How a nanobody grips a DUF3297 family protein, one substitution at a time

Our target is a DUF3297 family protein from Roseateles, and the binder is a nanobody, a single antibody domain that reaches its partner mostly through three loops, CDR1, CDR2 and CDR3. Everything here is computed, the structures and the outcomes alike: each effect is called from a model's confidence in the predicted interface, and nothing has been measured in a lab. Residues are numbered straight along each chain as shown, not by an antibody scheme.

The target sequence: MTEASNKPALPDHLSIDPRSPHHVAAVFEHDIGILFNGKERVDVEEYCISEGWVKVPAGRTVDRKGRPLLMKLKGKVEAFYK

The starting binder: QVQLQESGGGSVQAGGSLRLSCVASGSSVVVFNADWYRQAPGKQRELVAGIYLFGGTKYGDFVKGRFTISRDNAKNTVYLQMDSLKPEDTAVYYCAARIYSLDEPPGPYWGHGTQVTVSS

Let's look at how the starting design is predicted to sit. From CDR2, the binder's Phe54 lies against a greasy patch of the target made of Ile16, Phe28, Ile32, Ile34 and Val44, while its backbone hydrogen-bonds to the target's Lys82. Beside it, binder Leu53 touches Ile16 and Phe28, and binder Tyr52 covers Val42 and Asp43. From CDR1, binder Phe32 rests on Ile16, Asp43, Val44 and Glu45. From CDR3, binder Tyr100 meets Ile16, Asp17, Pro18 and Glu45, with a hydrogen bond to that glutamate. Binder Arg98 lies on Pro68, Leu102 on Pro18 and Arg19, Pro105 on Lys65, and Pro106 on Arg67. This is our first working design, and each trial is compared with the best design so far.

The first trial is Tyr52 to Pro, in CDR2. The tyrosine covers the target's Val42 and Asp43. If this substitution is applied to the binder, predicted binding will go down, and the working design stays as it is. The model doesn't place the proline reliably, so there are no new contacts to read. A likely reason is that proline is smaller and has no aromatic ring to cover those two residues.

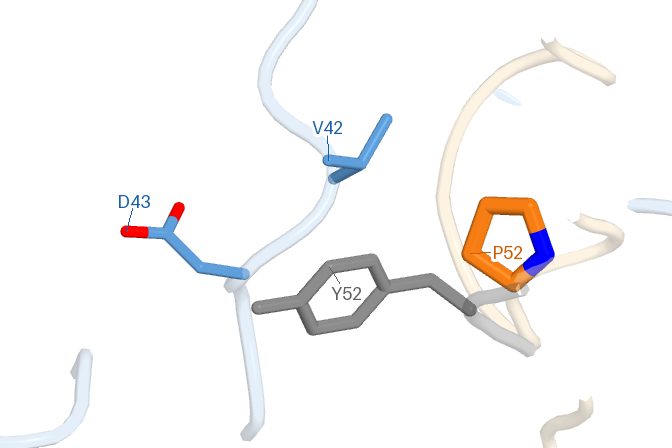
Close-up of Tyr52 to Pro, with the old side chain in gray, the new one in orange and the target's Val42 and Asp43 in blue. The close-ups each come from a single predicted structure, whose polar contacts are dashed; the text follows the consensus of the predictions, so the two can differ.

The next trial makes three substitutions together: Phe54 to Ser, Ser101 to Leu and Pro106 to Trp. Phe54 is the residue on the greasy patch, Ser101 only grazes the target's Pro18 and Arg19, and Pro106 lies on Arg67. For this trio, binding is predicted to deteriorate greatly versus the working design, which is kept. None of the new side chains has a dependable position. Serine is small and polar, which probably suits a greasy patch poorly, but the trial can't separate the three changes.

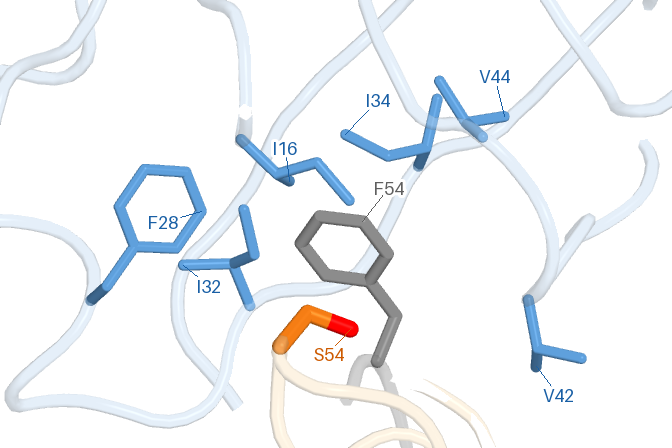
Close-up of Phe54 to Ser, with the target's Ile16, Phe28, Ile32, Ile34, Val42 and Val44.

Now Ser28 to Lys, Arg98 to His and Tyr100 to Trp. In the working design Ser28 brushes the target's Pro18, Arg98 lies on Pro68, and Tyr100 has its broad contact with Ile16, Asp17, Pro18 and Glu45, including the hydrogen bond to Glu45. It is this set whose consequences for binding are reported here: predicted binding worsens by a large margin, and nothing is carried forward. The new contacts can't be read. Tryptophan keeps an aromatic surface but is bulkier and lacks tyrosine's hydroxyl, so a poorer fit near Glu45 is one possible reason.

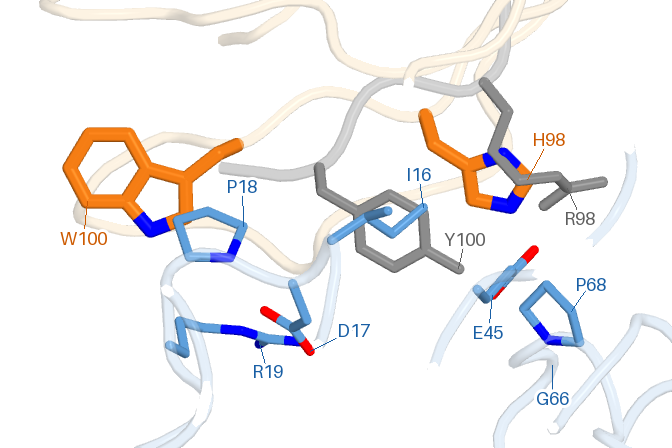
Close-up of Tyr100 to Trp and Arg98 to His, with the target's Ile16, Asp17, Pro18, Arg19, Glu45, Gly66 and Pro68.

The same region is tested again with Arg98 to Tyr, Tyr100 to Val and Gly107 to Asp. The old Arg98 and Tyr100 contacts are those just described, and Gly107 grazes the target's Gly66. If these three are applied to the binder, predicted binding will go down, though less steeply than in the previous trial, and the working design is unchanged. Again the model gives no trustworthy placement. Valine has neither ring nor hydroxyl, so it can't replace what Tyr100 offers Glu45; that may explain part of the loss.

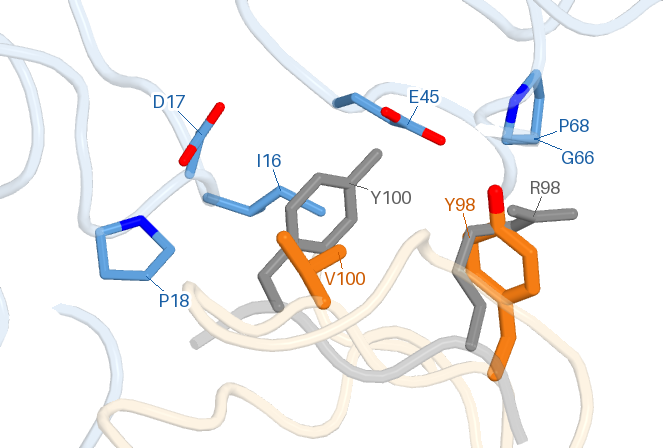
Close-up of Tyr100 to Val and Arg98 to Tyr, with the target's Ile16, Asp17, Pro18, Glu45, Gly66 and Pro68.

The next trial combines Val31 to Ile and Asn33 to Leu in CDR1 with Arg98 to Phe in CDR3. Neither CDR1 residue has a lasting contact with the target, while Arg98 lies on Pro68. With this trio, binding is predicted to improve over the working design, so all three substitutions are carried forward. Phe98 rests on the same Pro68, and Ile31 and Leu33 still show no settled contact of their own. A greasy ring against a proline is a sensible match, but the three changes came together and none can claim the gain.

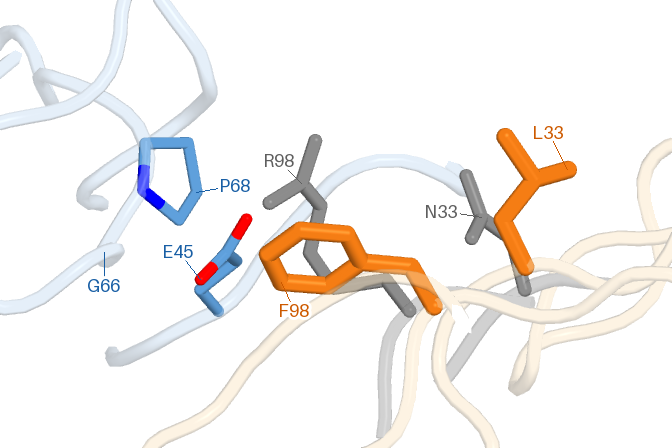
Close-up of Arg98 to Phe and Asn33 to Leu, with the target's Glu45, Gly66 and Pro68.

From this new working design we take Phe54 to Leu, Leu102 to Val and Pro106 to Leu. Phe54 covers the greasy patch, now including Val42. Leu102 touches the target's Pro18 and hydrogen-bonds through its backbone to Arg19, and Pro106 lies on Arg67. It is this trio whose consequences are reported here: predicted binding worsens, and the working design stays. Leu54 keeps Ile32, Ile34, Val42, Val44 and the backbone bond to Lys82, but gives up Ile16 and Phe28. Val102 loses the bond to Arg19, while Leu106 adds Pro68. The smaller side chains at 54 and 102 may cover less, though we can't say which matters.

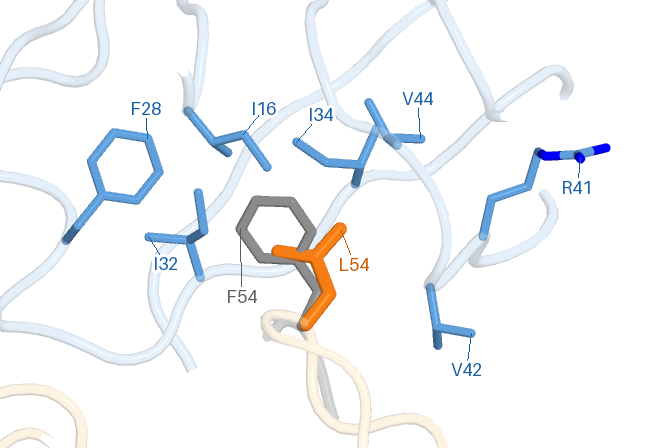
Close-up of Phe54 to Leu, with the target's Ile16, Phe28, Ile32, Ile34, Arg41, Val42 and Val44.

Next is a single substitution, Phe32 to Tyr, which adds just one hydroxyl. The phenylalanine rests on the target's Ile16, Asp43, Glu45 and Pro57. If Phe32 to Tyr is applied to the binder, predicted binding will go down heavily, and the phenylalanine stays. The tyrosine can't be placed with any certainty. The ring is retained, so the added polar group is the natural suspect, perhaps because it sits badly in a contact that is partly greasy.

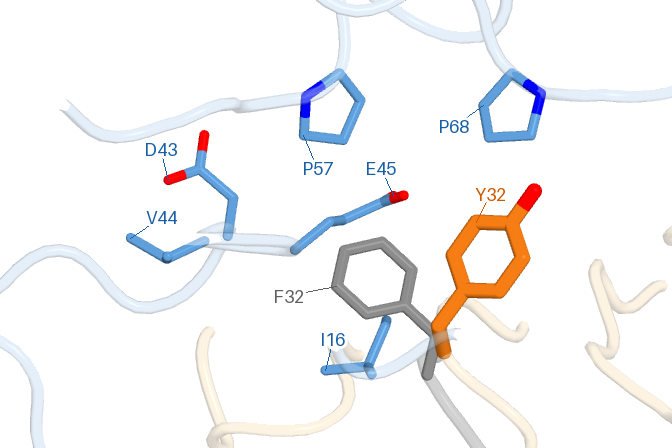
Close-up of Phe32 to Tyr, with the target's Ile16, Asp43, Val44, Glu45, Pro57 and Pro68.

Another single change: Phe54 to Asn. The phenylalanine covers Ile16, Phe28, Ile32, Ile34, Val42 and Val44 on the target, and its backbone bonds to Lys82. For this substitution, binding is predicted to deteriorate severely versus the working design, which we keep. The asparagine has no reliable position. Here the change stands alone, and the likely reason is polarity: a small amide offers little to a patch built from greasy side chains.

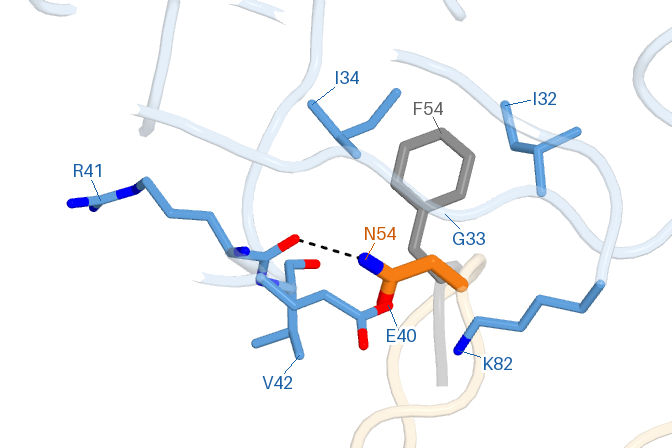
Close-up of Phe54 to Asn, with the target's Ile32, Gly33, Ile34, Glu40, Arg41, Val42 and Lys82.

Now Pro108 to Gly, near the end of CDR3. The proline has no settled contact with the target. It is Pro108 to Gly whose consequences are reported here: predicted binding improves, and the glycine is carried forward. Gly108 forms a backbone-to-backbone hydrogen bond with the target's Arg64. Elsewhere, binder Leu33 now touches Arg60 and Val62, and binder Asp35 forms a salt bridge with Arg60. Glycine is less rigid than proline, which may let the loop settle closer.

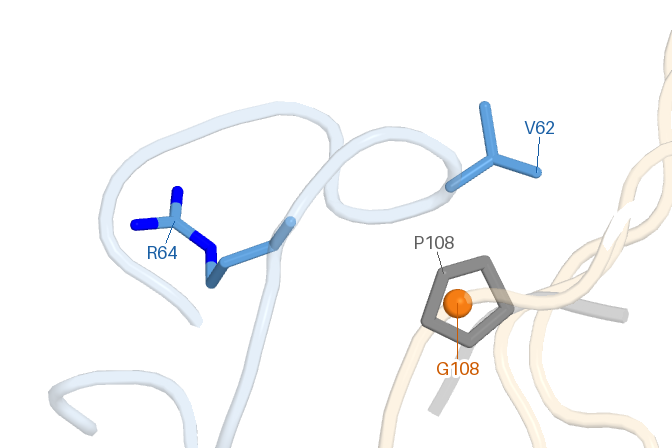
Close-up of Pro108 to Gly, with the target's Val62 and Arg64.

With that working design we return to CDR2 for Phe54 to Tyr. The phenylalanine touches Ile16, Phe28, Ile32, Ile34 and Val44, with its backbone bonded to Lys82. If this substitution is applied to the binder, predicted binding will go down, so Phe54 remains. Yet the contacts look similar: Tyr54 loses Ile16, gains Val42 and keeps the backbone bond, and binder Phe98 even picks up Val62. The contacts alone don't explain the drop; a polar hydroxyl brought to a greasy patch is a plausible cost.

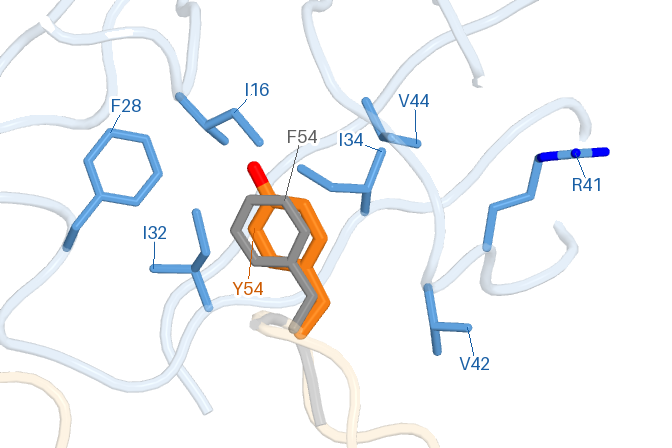
Close-up of Phe54 to Tyr, with the target's Ile16, Phe28, Ile32, Ile34, Arg41, Val42 and Val44.

The same tyrosine appears again, now with Leu33 to Lys and Glu104 to Gln. Leu33 touches the target's Arg60 and Val62, Phe54 is as before, and Glu104 hydrogen-bonds through its backbone to Arg19. For this trio, binding is predicted to deteriorate versus the working design, which stands. Tyr54's side chain now bonds to the backbone of Val44, but Lys33 sits near Arg60, Gln104 only grazes Arg19, and binder Asp35 loses both its salt bridge with Arg60 and its contact with Val62. Binder Tyr52 also leaves Asp43. Two positive charges close together probably repel, which would fit the disturbance around Arg60.

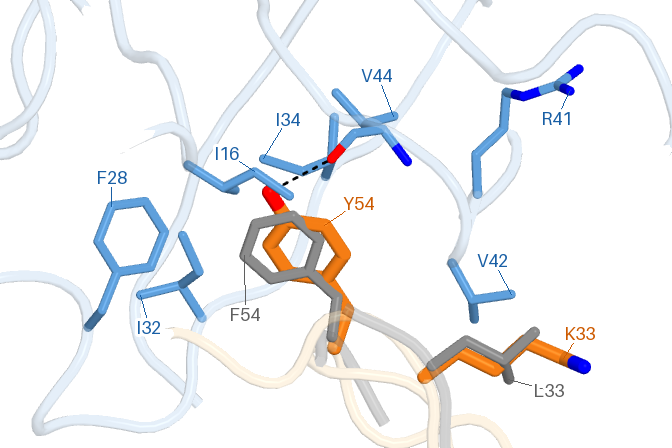
Close-up of Phe54 to Tyr and Leu33 to Lys, with the target's Ile16, Phe28, Ile32, Ile34, Arg41, Val42 and Val44.

Next come Phe32 to His, Phe98 to Pro and Glu104 to Asp. Phe32 covers Ile16, Asp43, Glu45 and Pro57. Phe98 now reaches Thr61, Arg64 and Pro68, and Glu104 has its backbone bond to Arg19. It is this set whose consequences are reported here: predicted binding worsens greatly, and none of it is kept. His32 gains a hydrogen bond to Glu45 but loses Pro57. Pro98 has no steady contact, and Asp104 merely grazes Arg19. Leu33's contact with Val62 and the backbone bonds from Leu102 and Gly108 go too, although Tyr100 gains Pro18. Losing the large ring at 98 may contribute, but the trial is a bundle.

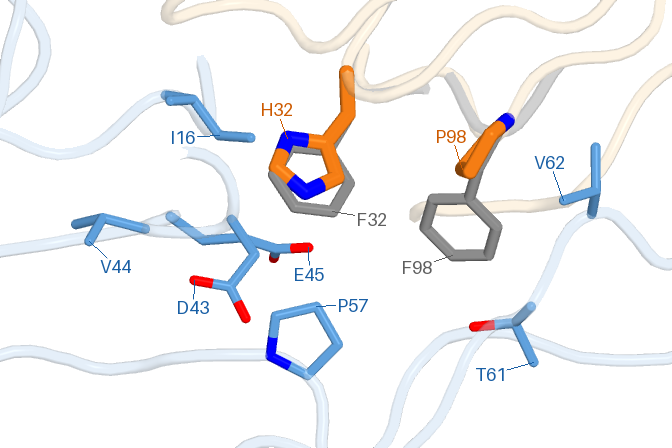
Close-up of Phe32 to His and Phe98 to Pro, with the target's Ile16, Asp43, Val44, Glu45, Pro57, Thr61 and Val62.

Now Phe32 to Tyr returns, joined by Ala97 to Lys and Phe98 to Leu. Phe32 and Phe98 have the contacts just listed, and Ala97 grazes the target's Val62. If these are applied to the binder, predicted binding will go down sharply, and the working design is retained. No new side chain is placed dependably. Phe32 to Tyr already gave a large predicted loss by itself in an earlier background, so it may account for much of this one, and Leu98 can't be judged from here.

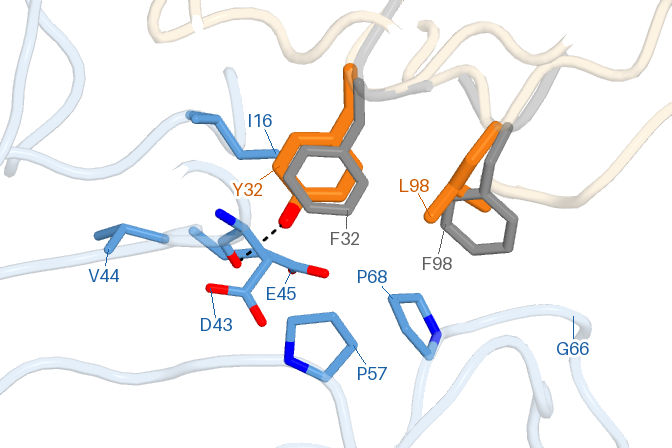
Close-up of Phe32 to Tyr and Phe98 to Leu, with the target's Ile16, Asp43, Val44, Glu45, Pro57, Gly66 and Pro68.

The next trio is Gly50 to Ser, Tyr100 to Gln and Glu104 to Leu. Gly50 grazes the target's Arg60, Tyr100 touches Ile16, Asp17 and Glu45 with its bond to Glu45, and Glu104's backbone bonds to Arg19. With these changes, binding is predicted to deteriorate greatly versus the working design, which is left alone. The new positions are unreliable. Glutamine is polar but has no aromatic ring, so it probably can't cover the surface that Tyr100 does.

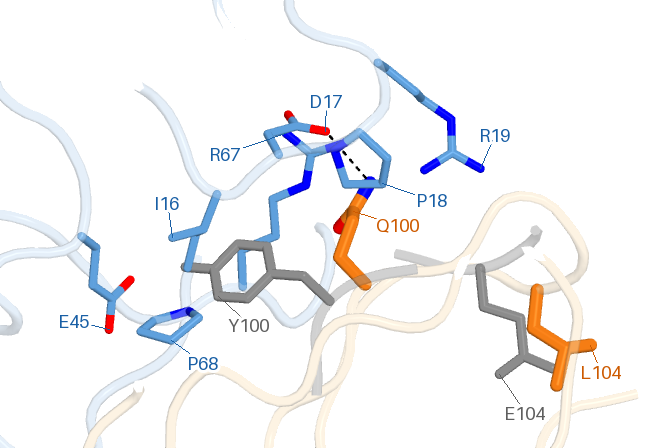
Close-up of Tyr100 to Gln and Glu104 to Leu, with the target's Ile16, Asp17, Pro18, Arg19, Glu45, Arg67 and Pro68.

Then Val30 to Ile, Phe98 to His and Gly108 to Glu. Val30 touches the target's Pro18, Phe98 covers Thr61, Arg64 and Pro68, and Gly108 has its backbone bond with Arg64. It is this trio whose consequences are reported here: predicted binding worsens, and nothing is carried forward. Ile30 actually reaches further, to Pro18, His23 and Phe28. But His98 only skims Gly66 and Pro68, Glu108 has no steady contact, Phe32 leaves Pro57, and Leu33 leaves Arg60 and Val62. A smaller, more polar ring at 98 may give weaker cover.

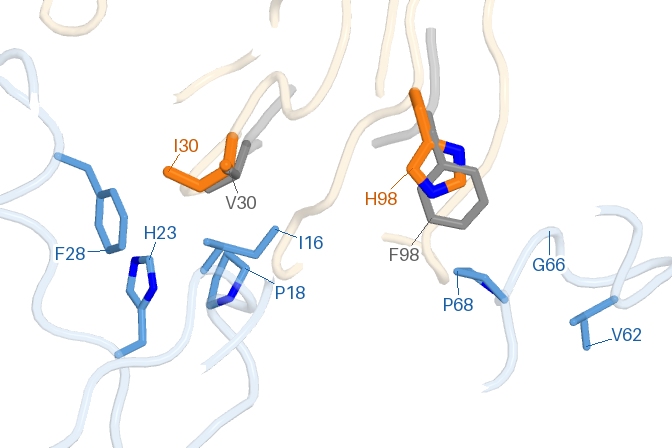
Close-up of Val30 to Ile and Phe98 to His, with the target's Ile16, Pro18, His23, Phe28, Val62, Gly66 and Pro68.

Another trial combines Ala96 to Thr, Ala97 to Ile and Tyr100 to Gln. Both alanines just brush the target's Val62, and Tyr100 holds Ile16, Asp17 and Glu45 as before. If this set is applied to the binder, predicted binding will go down by a wide margin, and the working design continues. The model offers no firm placement for any of the three. The loss of the tyrosine ring is again a reasonable suspect, but larger side chains at 96 and 97 could also disturb the loop.

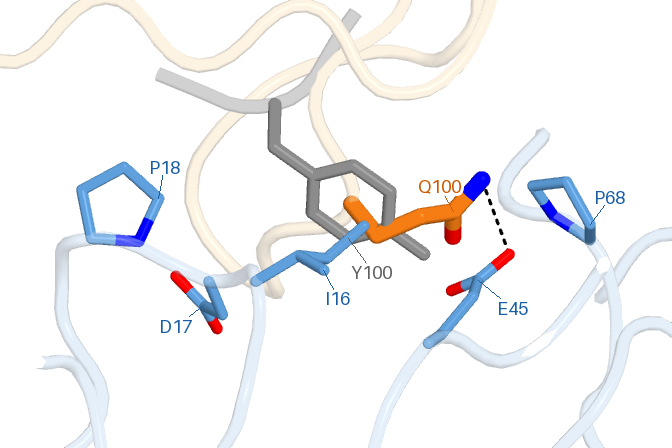
Close-up of Tyr100 to Gln, with the target's Ile16, Asp17, Pro18, Glu45 and Pro68.

Position 100 is tried once more, with Gly50 to Gln, Tyr100 to Arg and Leu102 to Ile. Gly50 grazes Arg60, Tyr100 is as described, and Leu102 touches Pro18 and Arg19 with a backbone bond to Arg19. For this trio, binding is predicted to deteriorate heavily versus the working design, which is kept. Arg100 does form a salt bridge with Glu45 and touches Ile16 and Pro68, and Ile102 keeps Pro18 and the backbone bond. Gln50 finds no steady contact. Phe54 gains Val42 and Ala74 gains Glu29, but Val30 leaves Pro18, and Leu33 leaves Arg60 and Val62. The new charge pair apparently doesn't make up for what is lost.

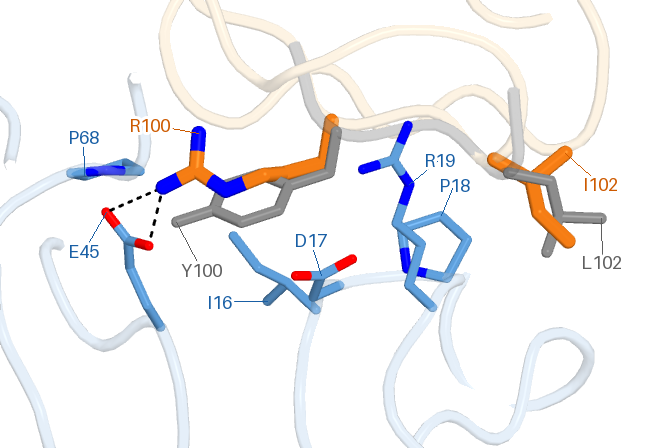
Close-up of Tyr100 to Arg and Leu102 to Ile, with the target's Ile16, Asp17, Pro18, Arg19, Glu45 and Pro68.

Finally for position 54, Phe54 to Leu on its own. The phenylalanine covers Ile16, Phe28, Ile32, Ile34 and Val44, with the backbone bond to Lys82. It is Phe54 to Leu whose consequences are reported here: predicted binding holds about level, so the working design keeps its phenylalanine. Leu54 touches Ile32, Val42 and Val44 and retains the backbone bond. It makes fewer contacts, but it is still greasy, which may be what this patch mainly asks for.

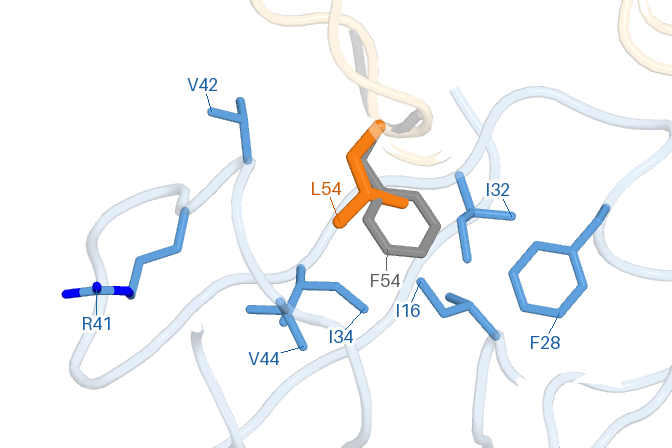
Close-up of Phe54 to Leu, with the target's Ile16, Phe28, Ile32, Ile34, Arg41, Val42 and Val44.

That was the last trial, and the overall best is the working design that gained Gly108. It differs from the start by Val31 to Ile, Asn33 to Leu, Arg98 to Phe and Pro108 to Gly, and it is predicted to be far better than the start.

The final binder: QVQLQESGGGSVQAGGSLRLSCVASGSSVVIFLADWYRQAPGKQRELVAGIYLFGGTKYGDFVKGRFTISRDNAKNTVYLQMDSLKPEDTAVYYCAAFIYSLDEPPGGYWGHGTQVTVSS

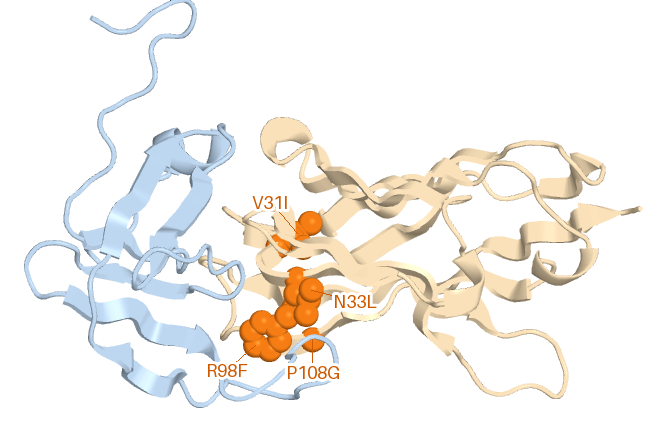
The whole final complex, with the target in pale blue, the binder in pale orange, and the side chains that differ from the start as orange spheres.

So what does this target want from a binder? The predictions favor a greasy side chain at binder position 54, facing Ile16, Phe28, Ile32, Ile34 and Val44. Phenylalanine and leucine come out about equal there, tyrosine is worse, and asparagine is much worse. At position 32, they favor phenylalanine over tyrosine by a large margin; histidine also fared badly, but only in company.

At position 100, keep the tyrosine, which combines a ring with a hydrogen bond to the target's Glu45. Tryptophan, valine, glutamine and arginine all came with predicted losses, though always alongside other changes. Position 52 favors tyrosine over proline against Val42 and Asp43. At position 98, phenylalanine suits the surface around Thr61, Arg64 and Pro68, and it arrived with a gain; the alternatives were never tested alone.

Around the target's Arg60, the favored arrangement is a greasy residue at 33 beside an acidic Asp35, and an added positive charge at 33 looks unwise. Glycine at 108 is the clearest single gain, with its backbone meeting Arg64. Leu102 and Glu104 reach Arg19 through their backbones, so what matters there may be the shape of the loop as much as the side chain. Above all, avoid putting polar groups on the greasy patch, and don't count on one new hydrogen bond or salt bridge to repay the loss of a well-fitted ring.